# Side-chain changes in a nanobody against a bacterial NYN domain-containing protein

The target is a bacterial NYN domain-containing protein.

Target sequence: MEKIAILVDVQNVYYTCREQYGRHFDYNQFWSQVTQNRTVVKANAYAIASKDPQQRQFHHILRGIGFEVMLKPFIQRSDGSAKGDWDVGIALDGYELAQEVDTVVLVSGDGDFEPLVTRIAQRFQVKVEVYGVPKLTAQHLIDVASQFHPIEHRLLL

Starting nanobody, numbered sequentially along the chain: EVQLVESGGGVVQPGGSLRLSCAASGFTLSDDGMYWYRQAAGIERELIARISPDGLTDYVDSVKGRFTISRDNSENTMYLQMNSLRAEDTGLYYCAKFQIEGYWPTLTIWGQGTLVTVSS

Here is the predicted structure of the unmutated complex.
Amino acid sequence: MEKIAILVDVQNVYYTCREQYGRHFDYNQFWSQVTQNRTVVKANAYAIASKDPQQRQFHHILRGIGFEVMLKPFIQRSDGSAKGDWDVGIALDGYELAQEVDTVVLVSGDGDFEPLVTRIAQRFQVKVEVYGVPKLTAQHLIDVASQFHPIEHRLLL
Amino acid sequence: EVQLVESGGGVVQPGGSLRLSCAASGFTLSDDGMYWYRQAAGIERELIARISPDGLTDYVDSVKGRFTISRDNSENTMYLQMNSLRAEDTGLYYCAKFQIEGYWPTLTIWGQGTLVTVSS
Repeated sequence: MEKIAILVDVQNVYYTCREQYGRHFDYNQFWSQVTQNRTVVKANAYAIASKDPQQRQFHHILRGIGFEVMLKPFIQRSDGSAKGDWDVGIALDGYELAQEVDTVVLVSGDGDFEPLVTRIAQRFQVKVEVYGVPKLTAQHLIDVASQFHPIEHRLLL
Repeated sequence: EVQLVESGGGVVQPGGSLRLSCAASGFTLSDDGMYWYRQAAGIERELIARISPDGLTDYVDSVKGRFTISRDNSENTMYLQMNSLRAEDTGLYYCAKFQIEGYWPTLTIWGQGTLVTVSS
């Protein structure tokens, strides 16, 4: 049975679905779709820690579906700006997991992941599937994916 | 109070049909995505069918072509038409929805379930 690793960029998915559709990604439908006839080796949802108790309950929903929720603190910079992203962490995990699976599933439209996708496909002969909101996914990320799955109404709440 | 109440389960022979109902109260059913799950003994609940607010339907491969999800907005009720039933379809059937609080889905609302037994 095909072995998969799933990496979900929760913030990217949240903001792109909100911006394009004003709706939420349906993690239940996604899980049902992506896991059929496959063995899940690892499923990580990468999120930024929040003071909002309702977001914590959402993280519990993700764990109940089957995700490990990876939390990074929200960091305010000295110039008053705020930063919190998982790009390096997702890339490191993706590189390691690519050695253990037949397919890596990346849920993000962020074009900064293009080098990860290219590198692991070439080095480990792994397939890389990308899920993203079409209008908010970098074309060069789509171009290197083995398969691109548009996030559209069937994957929205 | 948001509630979901399933009905229509029973004992049926292989090849038979059943229609399950999910009566909703406390919200307008067509405003939310709705799910059917099933749970066989000793196994985790499995999502089998979904209807979106837009009316789009999705099914897992094991039931596609045999089961049909639908809704009647005037009765605030969702249905699952189950045809060509097999022994492996035996289980407890639940309808479900997410509850969204603020900007996040924070809770899954479940019905109590209705039992379907497929046996000769």

Every structure and binding outcome here is a computed prediction, not a measurement.

The first trial applies Leu107→Ala/Thr108→Met to CDR3 of the starting binder. Leu107 only grazes target Ile61, and Thr108 has no lasting contact. The variant is predicted to bind far better and becomes the template, the design on which further changes are made. Ala107 still grazes Ile61, Met108 brushes target Asn28 and Ile61, and binder Asp58 gains packing against target Arg154. Such light contacts hardly explain the gain, which cannot be assigned to either change alone.

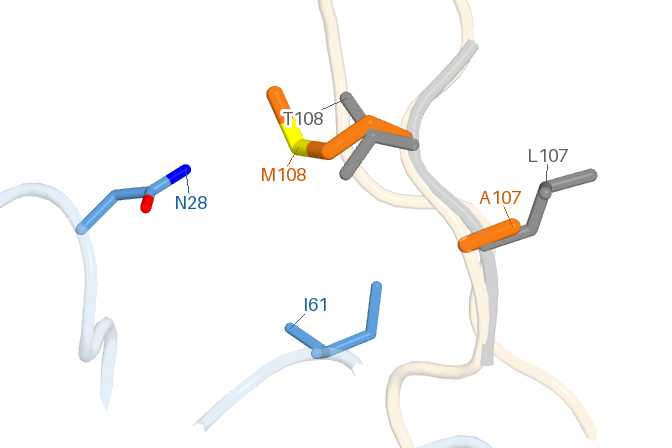
Leu107→Ala/Thr108→Met beside target Asn28 and Ile61, with old side chains gray, new ones orange and target residues blue. Each close-up shows one of several predicted models, with close polar atoms joined by dashes; some don't hold up in repeat predictions, and the text doesn't count them.

Asp54→His alters a CDR2 residue that forms a salt bridge with target Arg23 and both hydrogen-bonds to and rests against target His153. Predicted binding is severely impaired, and the template stands. The variant cannot be placed reliably on the target, so its contacts are unknown. Losing the negative charge near Arg23 is one possible cause.

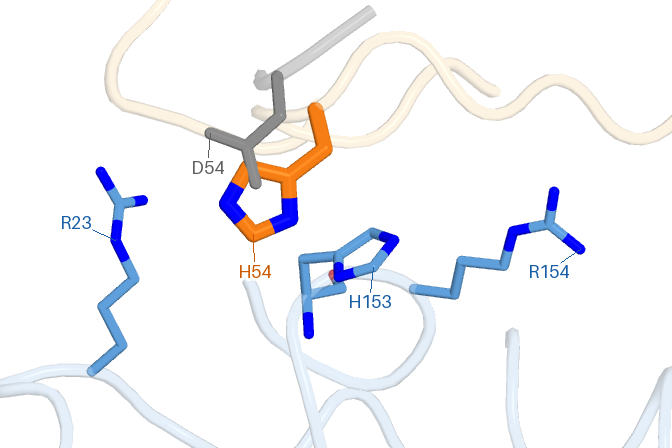
Asp54→His with target Arg23, His153 and Arg154.

Arg50→Pro/Pro53→Asn also falls in CDR2. Binder Arg50 forms a salt bridge with target Asp26, lies against Asp26 and Gln29, and hydrogen-bonds to the target backbone at Arg154 and Leu156. Binder Pro53 rests on target Leu157. Following these changes, the modelled complex shows greatly impaired binding, and neither is kept. No dependable structure emerges. Proline cannot supply arginine's polar bonds and may distort the strand, though either change could contribute.

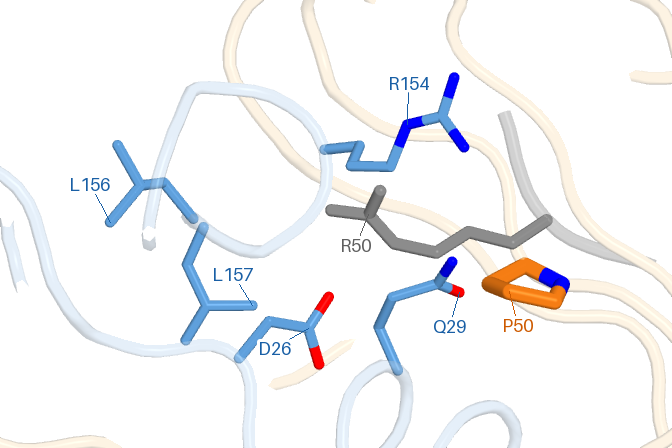
Arg50→Pro with target Asp26, Gln29, Arg154 and Leu156.

Trp104→Tyr replaces a CDR3 ring nestled among target Tyr14, Gln54, Gln55 and Phe58. Predicted affinity stays near that of the template, which retains tryptophan. Tyrosine touches the same helical residues, although binder Asp58 loses its packing against target Arg154. This patch appears to accept either aromatic ring.

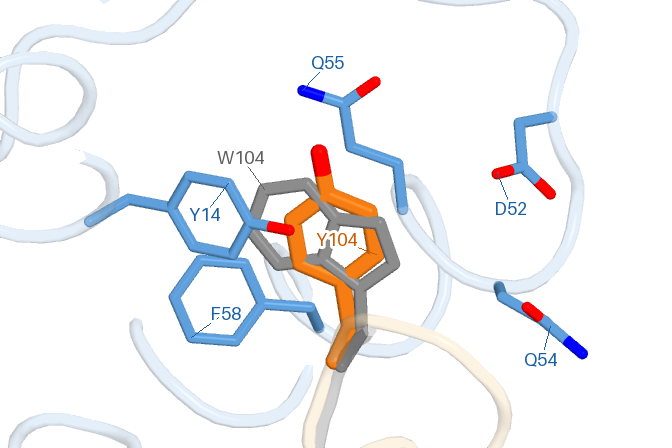
Trp104→Tyr among target Tyr14, Gln54, Gln55 and Phe58.

Gly102→Thr/Thr106→Asn changes a CDR3 glycine that skims target Gln54 and a threonine that lies against target Gln54 and Gln57. This binder is expected to bind far less tightly than the template and is set aside. Its position on the target is uncertain. The loop may need glycine's backbone freedom, threonine's fit against the helix, or both.

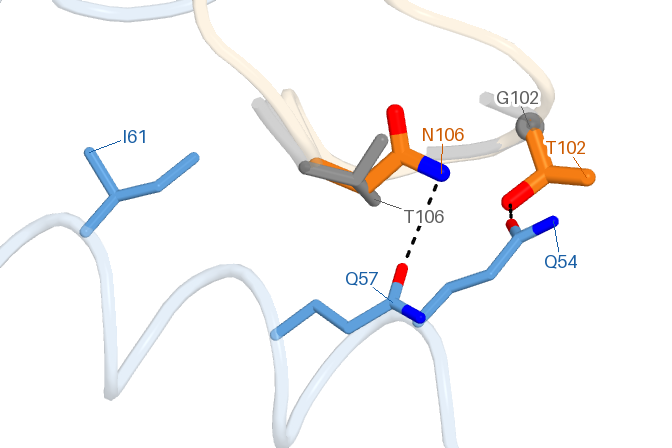
Gly102→Thr/Thr106→Asn with target Gln54, Gln57 and Ile61.

Tyr103→Glu replaces a CDR3 residue that leans on target Tyr14 and Arg18 and hydrogen-bonds through its backbone to target His24. The variant is predicted to bind better and becomes the template. Glu103 exchanges those contacts for a salt bridge with Arg18, while binder Asp58 stops packing against target Arg154. A complementary charge seems to suit Arg18 better than an aromatic ring does.

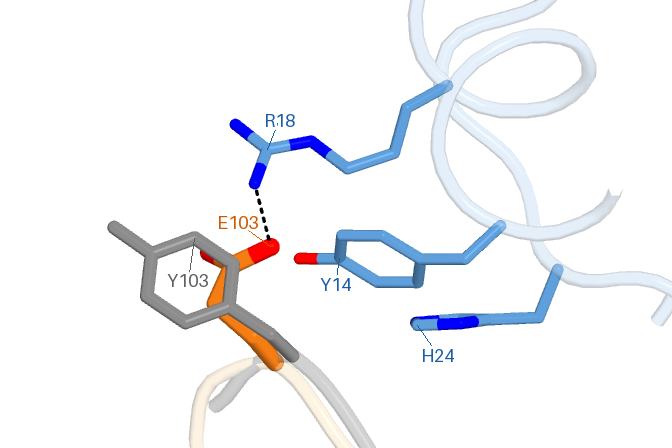
Tyr103→Glu with target Tyr14, Arg18 and His24.

Arg50→Thr/Ile100→Leu changes both the arginine that links target Asp26 to the backbone of target Arg154 and Leu156, and a CDR3 isoleucine lying against target His24. Computed binding is impaired, so the template is unchanged. Leu100 still touches His24, and binder Glu103 gains contact with target Tyr14. Thr50 touches and hydrogen-bonds to target Gln29 but makes neither the salt bridge nor the backbone bonds, the likelier source of the loss.

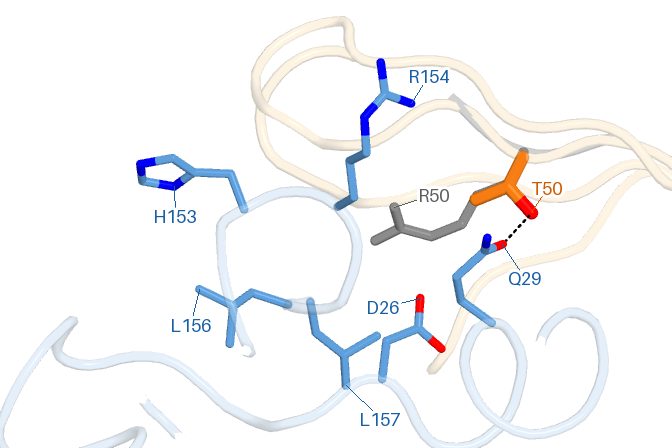
Arg50→Thr with target Asp26, Gln29, Arg154 and Leu156.

Arg50→Ile changes the partner of target Asp26 alone. The modelled complex shows impaired binding, and arginine stays. Ile50 retains only the packing against target Gln29, to which binder Asp58 now hydrogen-bonds. A hydrocarbon side chain can apparently imitate arginine's stem but not its charged, hydrogen-bonding tip.

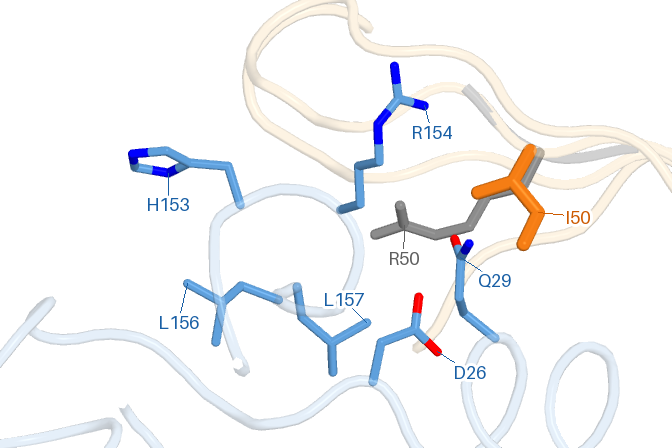
Arg50→Ile beside target Asp26, Gln29, Arg154 and Leu156.

Met108→Asp puts an acid where the binder's methionine brushes target Asn28 and Ile61. Relative to the template, it lowers predicted affinity and is dropped. Asp108 grazes only Asn28, while binder Ile100 gains contact with target Leu157. The contact differences are small, but a short, charged group may be a poorer neighbour for the nonpolar Ile61.

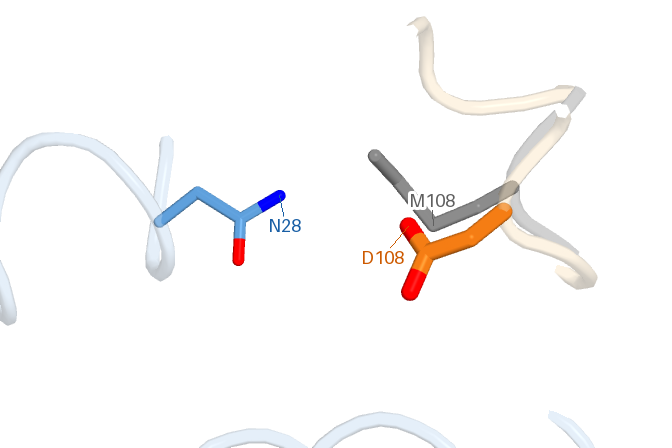
Met108→Asp beside target Asn28.

Arg50→Tyr places an aromatic ring where arginine bonds to target Asp26 and the target backbone. This binder is expected to bind far less tightly than the template and is not kept. Tyr50 lies against target Gln29 and Arg154 and hydrogen-bonds to the backbone of target Leu156, but offers Asp26 no salt bridge. Binder Asp58 also loses its salt bridge to Arg154 and trades packing against Gln29 for a hydrogen bond. The ring may therefore do additional harm by disturbing its neighbours.

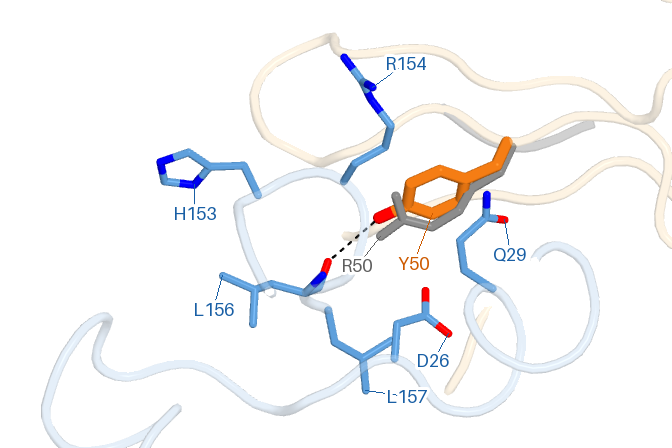
Arg50→Tyr among target Asp26, Gln29, Arg154 and Leu156.

Arg50→Gln substitutes a neutral amide for the charge paired with target Asp26. The variant is predicted to bind far worse, and the template stands. Gln50 merely rests against target Gln29, suggesting that polarity cannot replace arginine's reach and charge. The contacts do not explain why it fares worse than isoleucine.

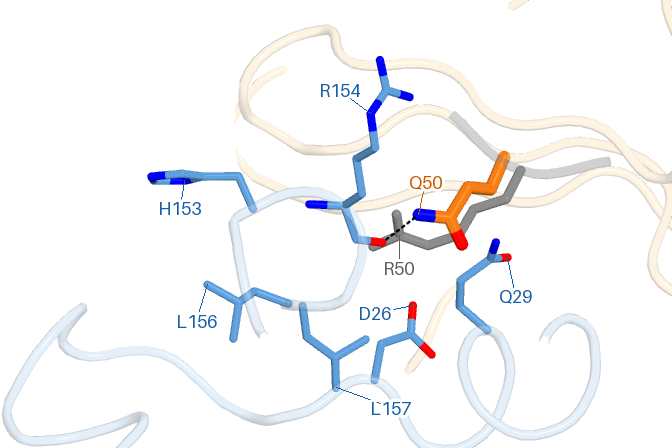
Arg50→Gln with target Asp26, Gln29, Arg154 and Leu156.

Arg50→His sets an imidazole ring at the same site by target Asp26 and Gln29. Predicted binding is impaired, and the change is discarded. His50 touches only Gln29, and binder Asp58 loses its packing there, while binder Ile100 reaches target Leu157. Shorter and mostly uncharged at neutral pH, histidine probably cannot serve Asp26 as arginine does.

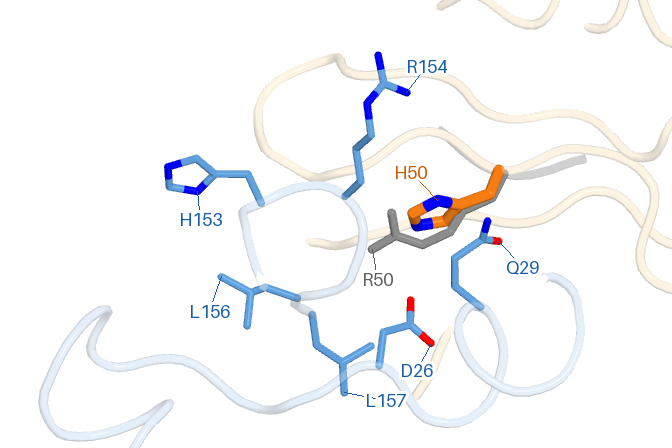
Arg50→His beside target Asp26, Gln29, Arg154 and Leu156.

Gly102→Glu/Glu103→Leu shifts the acid one place along CDR3. In the template, Gly102 skims target Gln54 and Glu103 pairs with target Arg18. Following these changes, the modelled complex shows greatly impaired binding, and neither is carried forward. Glu102 only brushes target Arg18 and His24, while the backbone of Leu103 hydrogen-bonds to target Tyr14. Binder Ile100 gains contact with target Leu157, and binder Asp61 loses a hydrogen bond to target Asn37. Both the missing salt bridge and the missing glycine may matter.

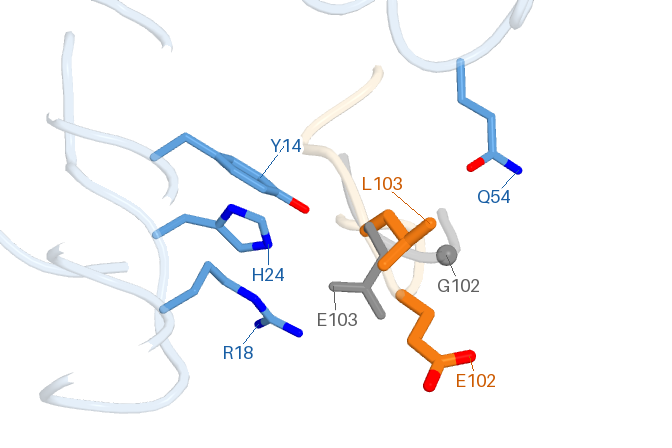
Gly102→Glu/Glu103→Leu with target Tyr14, Arg18, His24 and Gln54.

Glu103→Pro replaces the partner of target Arg18 while leaving binder Gly102 in place. Against the template, it lowers predicted affinity, so glutamate stays. Pro103 lies against target Tyr14, which binder Trp104 no longer packs against, and the bond from binder Asp61 to target Asn37 disappears. Binder Ile100 now touches target Leu157 and binder Glu101 hydrogen-bonds to target Gln54, apparently too little to offset these losses and that of the salt bridge.

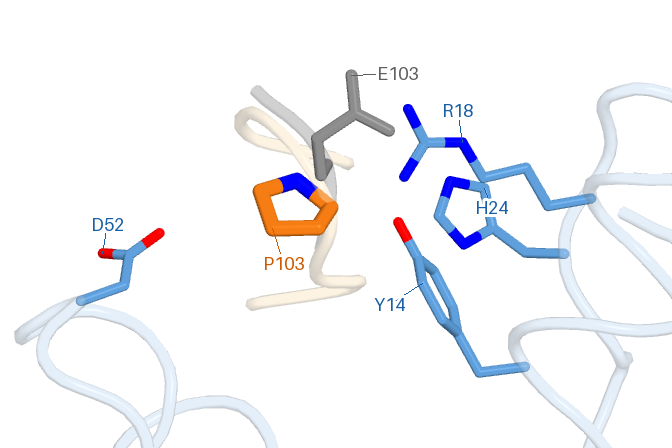
Glu103→Pro with target Tyr14, Arg18, His24 and Asp52.

Tyr35→Lys/Gly102→Asn spans CDR1 and CDR3. Binder Tyr35 hydrogen-bonds to target Asp26 and lies against target Asp26 and Asn28, while Gly102 grazes target Gln54. This binder is expected to bind far less tightly than the template and is set aside. Lys35 forms a salt bridge with Asp26 but lacks the ring's packing, and Asn102 still grazes Gln54. Binder Arg50 shifts its packing from target Gln29 to His153 and Arg154, binder Tyr37 loses a hydrogen bond to Asn28, and binder Pro53 leaves target Leu157. This rearrangement may outweigh the new charge pair, though the glycine change could also be responsible.

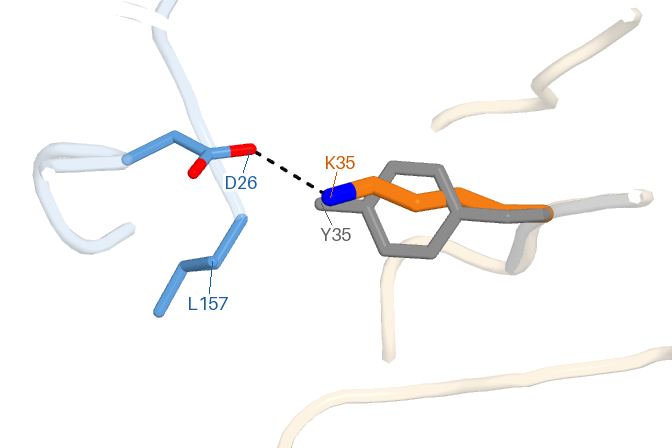
Tyr35→Lys with target Asp26 and Leu157, the old binder laid onto the new pose.

Asp54→Arg/Ala107→Ile reverses the charge facing target Arg23 and His153 and enlarges a side chain that skims target Ile61. The variant is predicted to bind far worse and is dropped. No trustworthy arrangement of the complex is found. Repulsion from Arg23 and crowding at binder position 107 are both plausible.

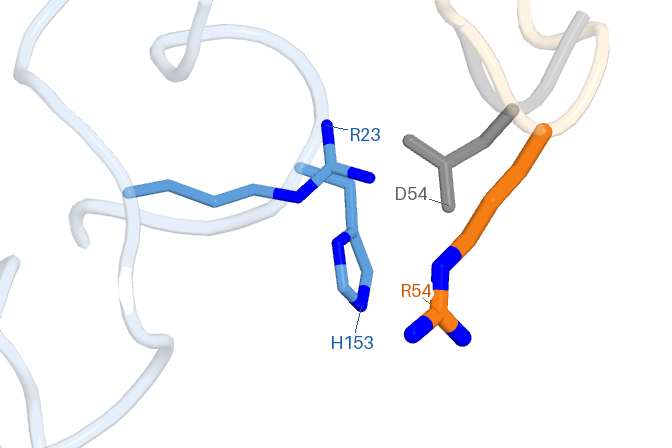
Asp54→Arg with target Arg23 and His153.

Tyr35→His shrinks the ring that rests on target Asp26 and Asn28. Computed binding is severely impaired, and tyrosine stays. His35 keeps the hydrogen bond to Asp26 but loses the packing. Among other shifts, binder Arg50 comes close to the like charge of target Arg23, and binder Asp61 loses its bond to target Asn37. As with lysine, a polar link to Asp26 seems insufficient without tyrosine's fit.

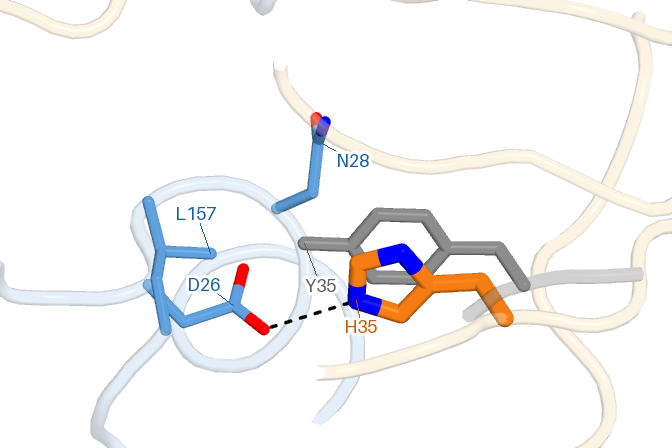
Tyr35→His with target Asp26, Asn28 and Leu157.

Gly33→Val adds a side chain at a CDR1 position with no persistent target contact. The modelled complex shows improved binding, and the variant becomes the template. Val33 settles against target Leu157 in place of binder Pro53, probably covering this nonpolar surface more effectively. Binder Asp54 loses its salt bridge to target Arg23 and its hydrogen bond to target His153, so those bonds appear dispensable in this setting.

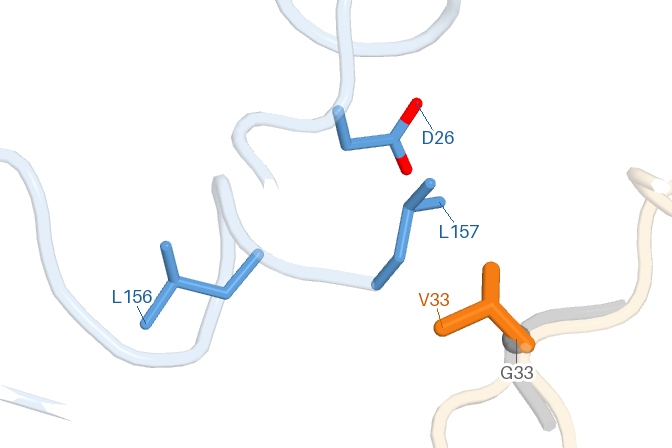
Gly33→Val with target Asp26, Leu156 and Leu157.

The best design of the series carries Gly33→Val/Tyr103→Glu/Leu107→Ala/Thr108→Met. It is predicted to bind far better than the starting nanobody, and its interface is modelled with confidence.

Final sequence: EVQLVESGGGVVQPGGSLRLSCAASGFTLSDDVMYWYRQAAGIERELIARISPDGLTDYVDSVKGRFTISRDNSENTMYLQMNSLRAEDTGLYYCAKFQIEGEWPTAMIWGQGTLVTVSS

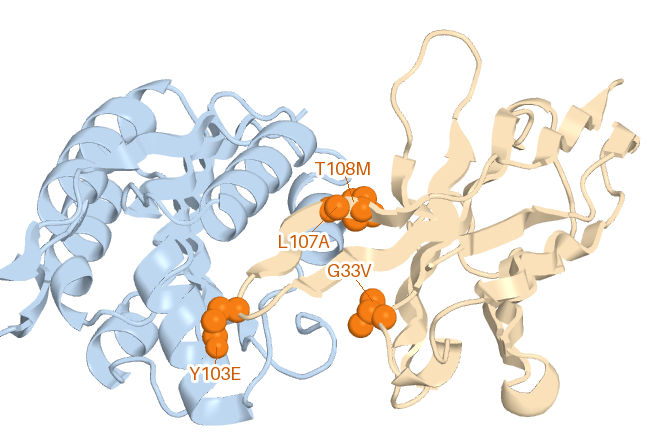
The final complex, with the target pale blue, the binder pale orange and side chains that differ from the start as orange spheres.

The predictions favor a binder that surrounds target Asp26 with Arg50 and Tyr35. Arginine supplies both a positive charge and the reach to bond with the target backbone at Arg154 and Leu156, while tyrosine combines a hydrogen bond with packing. Nearby, binder Asp58 pairs with target Arg154, and the nonpolar binder residues Val33 and Phe98 cover target Leu157. In CDR3, they favor an acid at 103 facing target Arg18 and an aromatic ring at 104, tryptophan or tyrosine, against target Tyr14 and Phe58. Binder Ala107 and Met108 are favored together, although they scarcely touch the target.

The predictions weigh against replacing binder Arg50 or Tyr35, even with residues that preserve some of their bonds, and against aspartate at 108. Keeping binder Asp54 and Gly102 is prudent but less well explained, since Asp54 loses its bonds in the best design and Gly102 is only ever changed alongside another residue.